Designing a nanobody against Marinococcus IscA

The target is IscA, an iron-binding protein of Fe-S cluster assembly from Marinococcus, and the sequence used may be one domain of it. The site spans helices, strands and neighboring loops.

Target sequence: MEITNGAKAVLEPLMEENNMDHLRVAVEEMEDSSQIGLVLQDPQENDQVVEANGIKVAVDNRVTDLMQDVTLDTQENDDGETQLVMAGLPEAE

Starting nanobody: QVQLVESGGGLVQAGGSLRLSCAVSGRTSPLYEFGWFRQAPGKEREFVAGIHWSSGSTYVADSAKGRFTISRDNAKNSVYLQMDSLKPEDTALYYCAADINLLRPGLRPEGDYDYWGQGTQVTVSS

The two are predicted to dock like this:
Amino acid sequence: MEITNGAKAVLEPLMEENNMDHLRVAVEEMEDSSQIGLVLQDPQENDQVVEANGIKVAVDNRVTDLMQDVTLDTQENDDGETQLVMAGLPEAE
Amino acid sequence: QVQLVESGGGLVQAGGSLRLSCAVSGRTSPLYEFGWFRQAPGKEREFVAGIHWSSGSTYVADSAKGRFTISRDNAKNSVYLQMDSLKPEDTALYYCAADINLLRPGLRPEGDYDYWGQGTQVTVSS
Repeated sequence: MEITNGAKAVLEPLMEENNMDHLRVAVEEMEDSSQIGLVLQDPQENDQVVEANGIKVAVDNRVTDLMQDVTLDTQENDDGETQLVMAGLPEAE
Repeated sequence: QVQLVESGGGLVQAGGSLRLSCAVSGRTSPLYEFGWFRQAPGKEREFVAGIHWSSGSTYVADSAKGRFTISRDNAKNSVYLQMDSLKPEDTALYYCAADINLLRPGLRPEGDYDYWGQGTQVTVSS
């Protein structure tokens, strides 16, 4: 998992402001699908903790293989707002 | 569990002002998106205003533009809706809503939020 300098610049102030030292890649189960989320949360039981660009990330063990080649990046939407995005996720999610 | 409790509603004359508060409790992680919604009797719930977690960017629905202002106070763990120049058509039950997922950035007028309050009544008399 990679984190760009642009994403780090968005994330570090939020982590510092909220006294959080981890990001967490969470999995939300739905009736017919799964959805990956990114939250400011302490590591949970069985998470794999990795470090990218000086940021600690707790990854839900159900998606550790999926996240291996993922890059956390930023982009601007049509309204000019900066968004956090995960590049390299399969489209089927 | 995150709980949202609205307050500050009431009866006010047209042209008056109210300030709604949304108190957030039970947080174990930061809230990232806030929205205010309203529902009048016999009508569908509609988006009023929202605020983005990192930028502080706000969005106000066309019906309230220039009259309503959303703000956030992290120290008090609260979100506010300042309503000025109130009209009888602003009469509704007002809800706050919140989301904690960083990957769903921006304002979501469709009301796809994780947590919702019970609402506070605003009544504007002519």

Numbering is sequential along each chain, with no antibody scheme. Structures and binding effects are all model predictions, so experiments might show something different.

Each design mutates the nanobody's binding loops (CDR1, CDR2 and CDR3) and is compared with the parent sequence, the best so far, which stays unless a replacement is named. The starting nanobody has no reliable placement on IscA, so its contacts are unknown.

What happens when P30N in CDR1 and L107I in CDR3 replace a rigid proline and reshape a leucine? Predicted affinity is lower. The nanobody still lacks a dependable position, leaving no contacts to explain why.

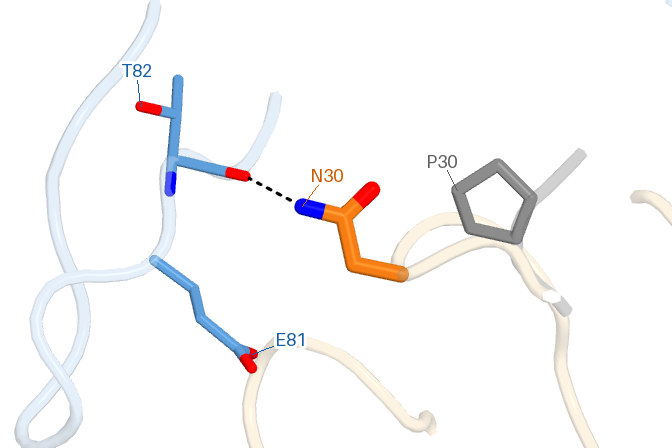
P30N near target E81 and T82, with the old binder overlaid on the new pose; close-ups show old side chains in gray, new ones in orange and target residues in blue. The close-ups each come from a single predicted structure, whose polar contacts are dashed; the text goes by what most predictions agree on, which may be fewer bonds.

How does the nanobody fare with S29D and P30A in CDR1 and P105L in CDR3, which add a negative charge and remove two prolines? It underperforms in silico and remains unplaced. Looser loops could be the cost, though that is conjecture.

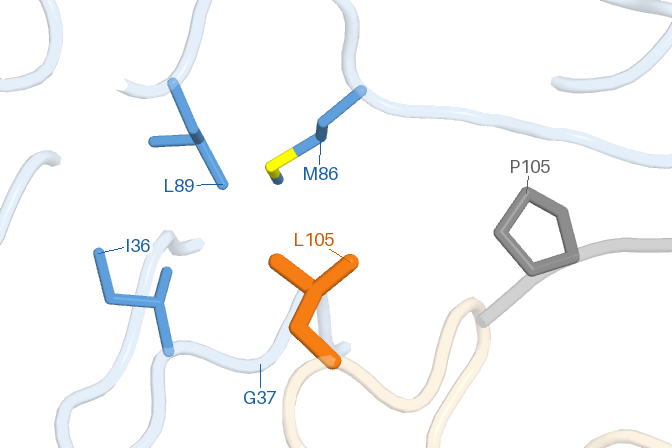
P105L near target I36, G37, M86 and L89, with the old binder overlaid.

What about larger aromatic side chains, Y32W in CDR1 and L103F in CDR3? Predicted binding is weaker, and the added bulk yields no defined interface.

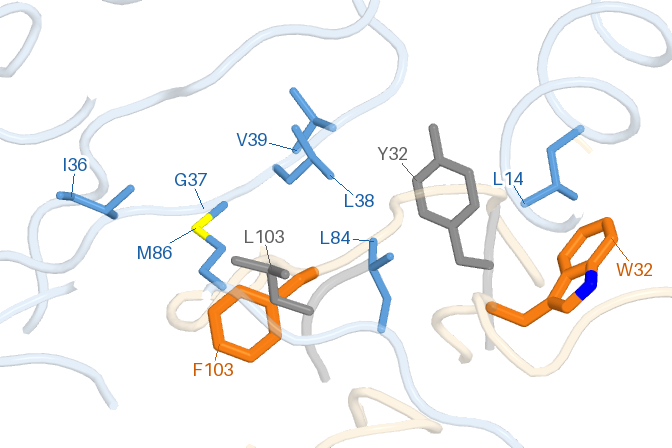
L103F and Y32W with target L14, L38, L84 and M86.

Suppose Y32V shrinks the CDR1 tyrosine while N101E makes CDR3 more acidic: what follows? Computed affinity falls. With the complex still uncertain, neither mutation can be singled out.

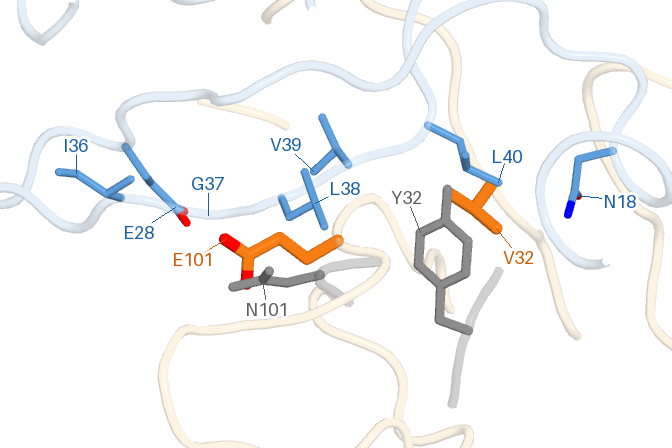
N101E and Y32V with target N18, E28, G37 and L38.

What comes of S54H in CDR2 together with L102R and L107T, which make two CDR3 leucines polar? This design underperforms in silico too. Losing hydrophobic surface may matter, but no trustworthy contacts confirm it.

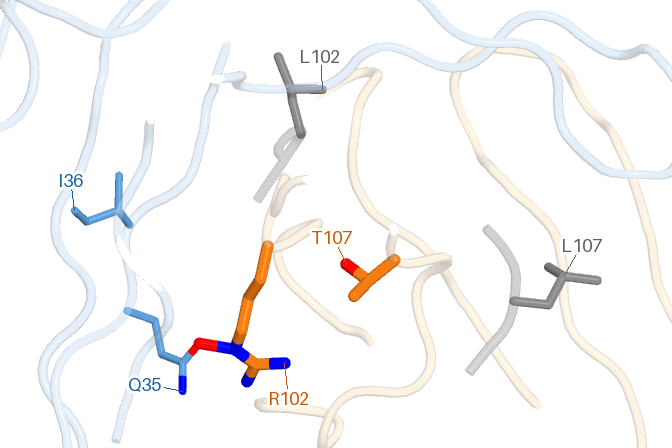
L102R and L107T near target Q35 and I36, with the old binder overlaid.

How do the milder mutations S29T, N101S and L107I compare? Although each keeps its side chain's general character, predicted affinity is lower and the binding position stays unresolved.

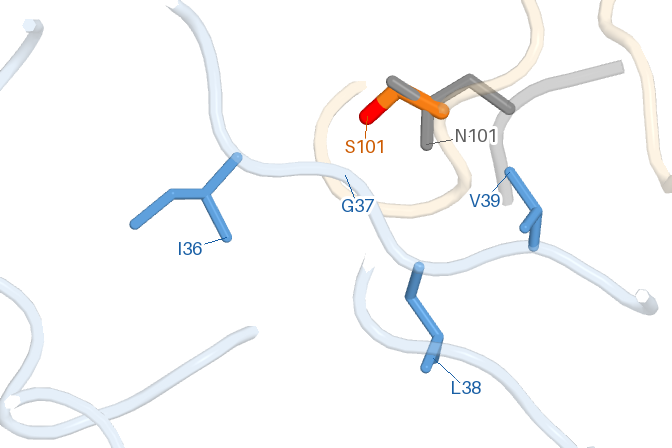
N101S with target I36, G37, L38 and V39.

What if P30G frees the CDR1 backbone and W53K swaps a CDR2 tryptophan for a charged lysine? Modelled binding weakens. Flexibility or the missing ring could be responsible, but there is no firm structure to consult.

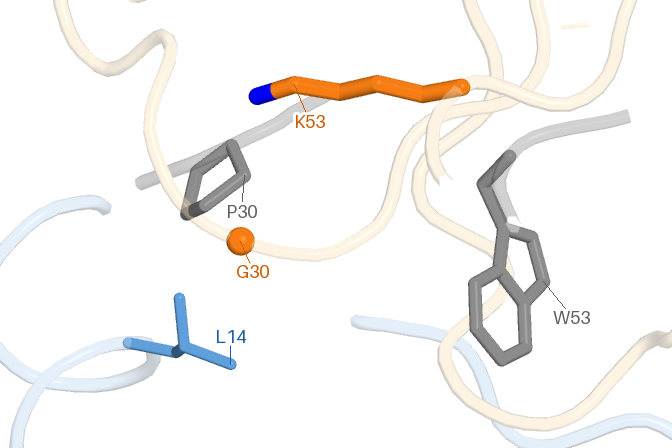
P30G and W53K near target L14, with the old binder overlaid.

Where do I100H and L102G lead, by removing two aliphatic side chains from CDR3? They lead to lower predicted affinity, again without a credible interface.

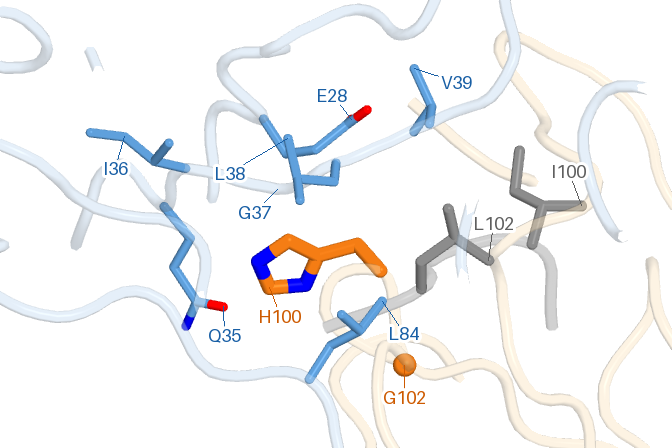
L102G and I100H with target E28, L38, V39 and L84.

And what if three CDR3 leucines become aromatic, through L102F, L103F and L107Y? The design underperforms in silico and finds no settled position. Hydrophobic bulk alone does not seem to be enough.

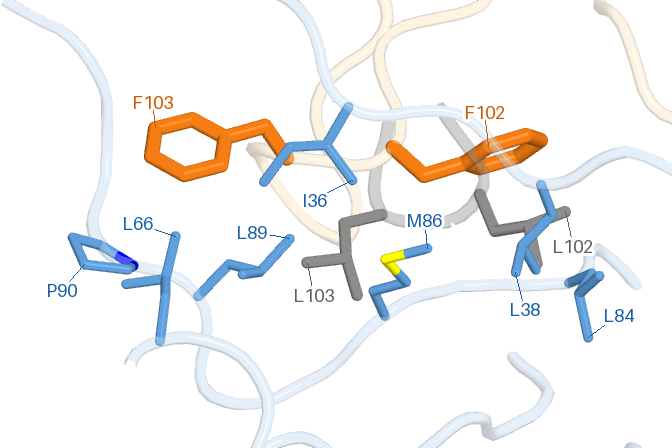
L103F and L102F near target L38, L84 and M86, with the old binder overlaid.

What is the effect of Y32F, which drops a hydroxyl from CDR1, paired with G106V, which restricts the CDR3 backbone? Predicted binding is essentially unchanged and the placement is still unclear, so the starting sequence remains the parent.

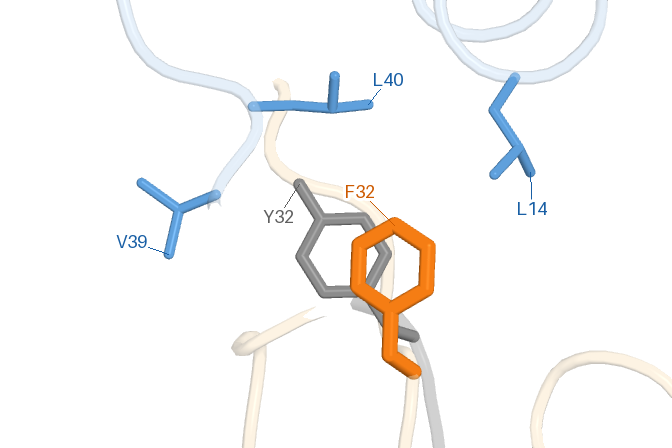
Y32F with target L14, V39 and L40.

What do D99T and P109D do, removing an acid from one part of CDR3 and putting one in place of a proline further along? Predicted affinity is far higher, and this design becomes the parent sequence. The nanobody now has a defined position, with CDR3 along the target strand that carries G37, L38 and V39. Neither new residue touches IscA consistently, so the contacts do not explain the gain. The pair may help CDR3 adopt a suitable shape, but their contributions cannot be separated.

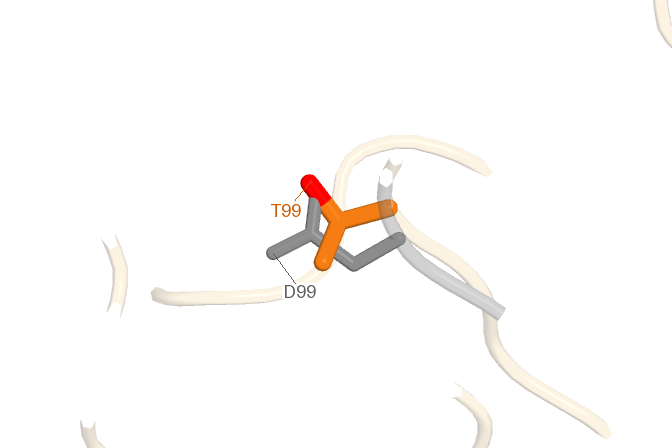
D99T, with no target residue close enough to be drawn.

How does this parent respond to L31N, L103F and R104I? Its L31 rests against target L14 and L40, and its L103 against G37, L38, L84 and M86, while R104 forms a salt bridge with E28 and a hydrogen bond to Q35. Predicted binding is much weaker, and the defined pose disappears. A polar residue on a greasy patch, a rigid ring at 103 and the lost charge pair are all plausible causes.

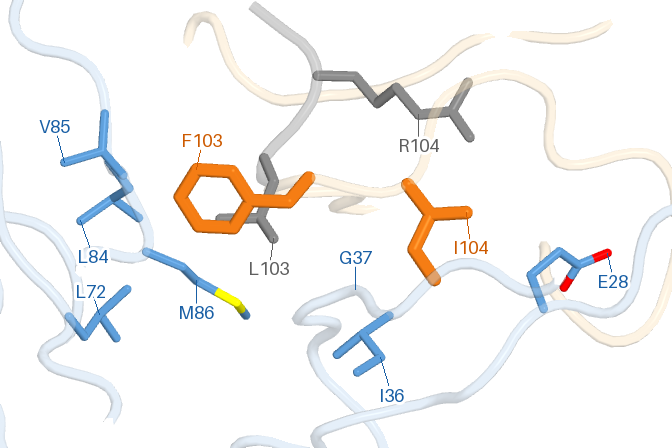
L103F and R104I with target E28, G37, L84 and M86.

What about I100V and D114N in CDR3, where I100 lies against target V39 and D114 sits close to the like-charged E28? Computed affinity drops sharply and the placement becomes unreliable. Valine may reach V39 less well, or D114 may support the loop despite the repulsion.

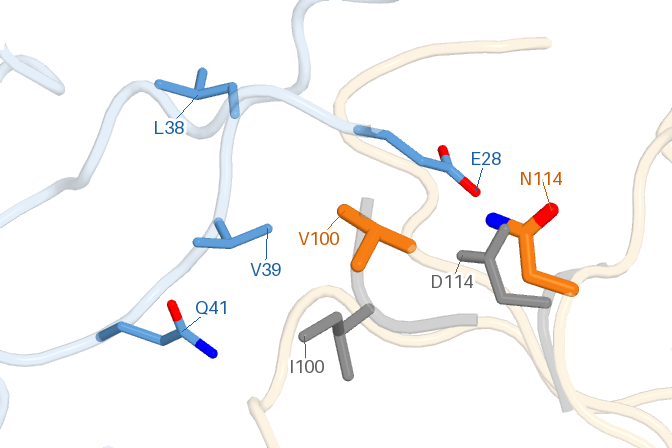
I100V and D114N near target E28, V39 and Q41, with the variant overlaid on the earlier pose.

What happens with T28Q and L103M? The nanobody's T28 only grazes target L40 and Q41, while L103 occupies the patch around L38 and M86. Predicted affinity stays about level, and the parent is kept. Q28 makes a backbone hydrogen bond with Q41, and M103 retains L38, L84 and M86 while trading G37 for V85. Nearby, the nanobody's L102 loses touch with L84. Flexible methionine appears to be tolerated here, though gains and losses may cancel.

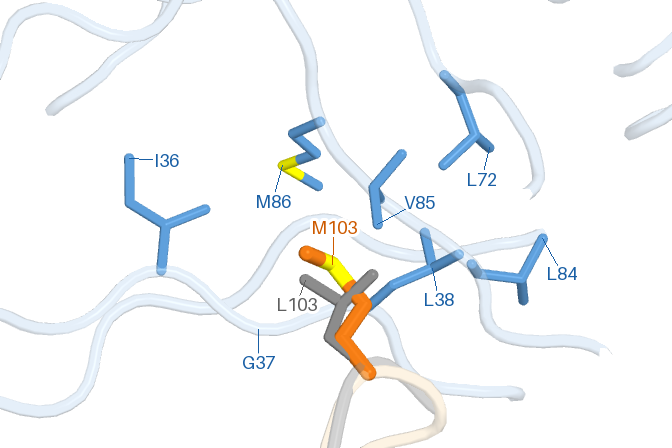
L103M with target L38, L84, V85 and M86.

How do H52Y, N101Q and D114Y fare? H52 in CDR2 brushes target T82, N101 lies against G37 and hydrogen-bonds to the L38 backbone, and D114 is near E28. The design underperforms badly in silico, with no dependable pose. Glutamine may be too long to keep the backbone bond, although either tyrosine could also interfere.

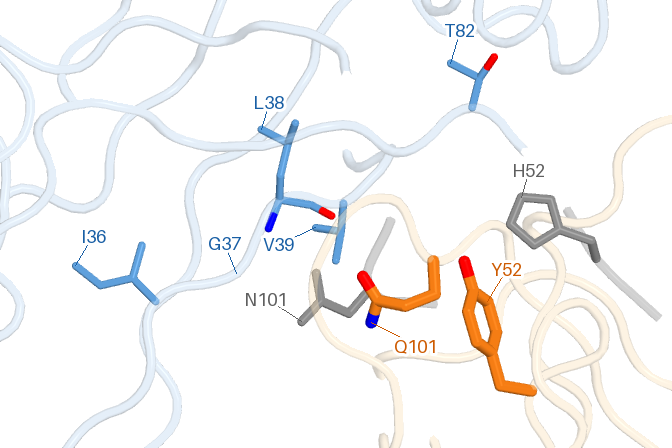
N101Q and H52Y with target G37, L38 and T82.

What follows from P30A, T99V and L102P? P30 nestles against target N18, M20 and L40, and T99 has no lasting contact. L102 touches L38 and L84 and shares a backbone-to-backbone hydrogen bond with L38. Predicted binding is far weaker and the interface is no longer defined. Proline lacks the backbone NH used in strand pairing, making L102P a likely contributor, though the other mutations may share the blame.

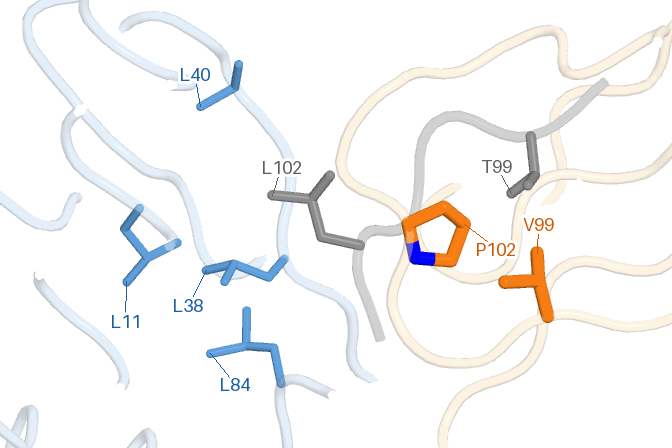
L102P and T99V with target L11, L38, L40 and L84.

What about S29Q and L31F in CDR1 with S54T in CDR2? S29 hydrogen-bonds to the backbone of target L40, L31 lies on L14 and L40, and S54 makes no persistent contact. This design far outperforms the parent in silico and replaces it. Q29 rests against Q41 and hydrogen-bonds to it, while F31 keeps L14 alone. T54 touches V10 and T82 and hydrogen-bonds to the T82 backbone. Elsewhere in the nanobody, H52 gains packing and a hydrogen bond with target D79, and L102 shifts from L84 to L14. Threonine's methyl and hydroxyl seem suited to this partly polar spot, but the credit belongs to the mutations as a group.

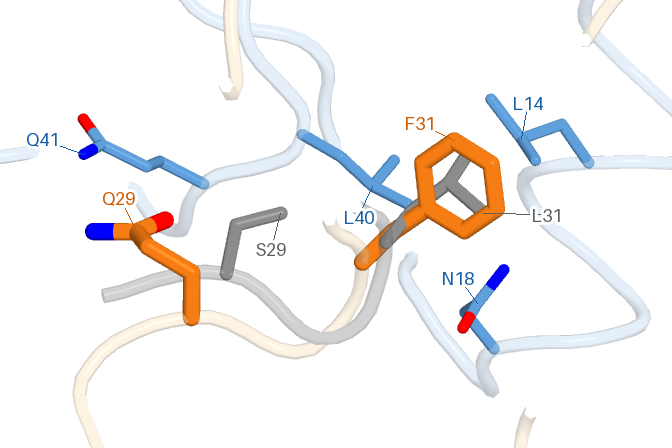
L31F and S29Q with target L14, N18, L40 and Q41.

What do T54Q, Y59G and D114N do to this parent? T54 holds target V10 and T82, Y59 packs against D79 and E81 and hydrogen-bonds to both, and D114 remains near E28. Predicted affinity is much lower. Q54 moves to L14 and G59 has no stable contact, while the nanobody also loses its P30 contact with M20, its F31 contact with L14 and its H52 hydrogen bond to D79. N114 does hydrogen-bond to E28, but the loss of CDR2's hold probably outweighs any benefit.

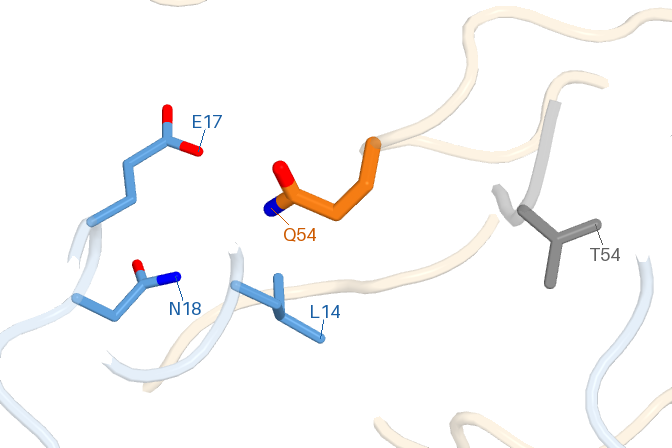
T54Q near target L14, E17 and N18, with the old binder overlaid.

The best design overall carries S29Q, L31F, S54T, D99T and P109D. Its predicted binding is far stronger than the starting nanobody's, and its interface is modelled with confidence.

Final nanobody: QVQLVESGGGLVQAGGSLRLSCAVSGRTQPFYEFGWFRQAPGKEREFVAGIHWTSGSTYVADSAKGRFTISRDNAKNSVYLQMDSLKPEDTALYYCAATINLLRPGLRDEGDYDYWGQGTQVTVSS

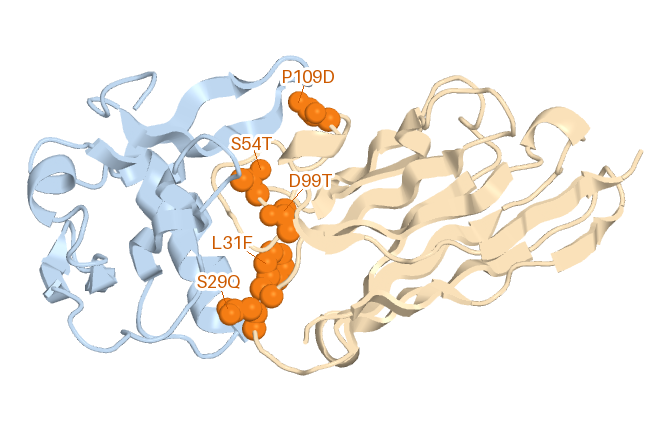
The final complex, with the target in pale blue, the binder in pale orange and side chains that differ from the start as orange spheres.

Against IscA, the predictions favor a CDR3 that follows the target's G37 to V39 strand. Aliphatic I100 covers V39, short polar N101 and the L102 backbone hydrogen-bond to L38, and leucine or perhaps methionine at 103 fills the patch around L84 and M86. The T99 and D109 pair seems to support this arrangement indirectly.

On the target's helical surface, they favor hydrophobic F31, W53 and L102 against L14, with P30 against M20 and L40 and polar Q29 reaching Q41. Compact T54 suits target V10 and T82. The acidic D79 and E81 are met by hydrogen-bond donors, namely H52, S55, S57 and Y59, and by a salt bridge from R108 to D79.

The predictions argue against replacing P30, N101 or L102, putting phenylalanine at 103, or removing the Y59 side chain. Even replacing D114, despite its like charge beside target E28, appears only in designs with much weaker predicted binding. Since all these mutations come in combinations, each warning about a single position remains an inference.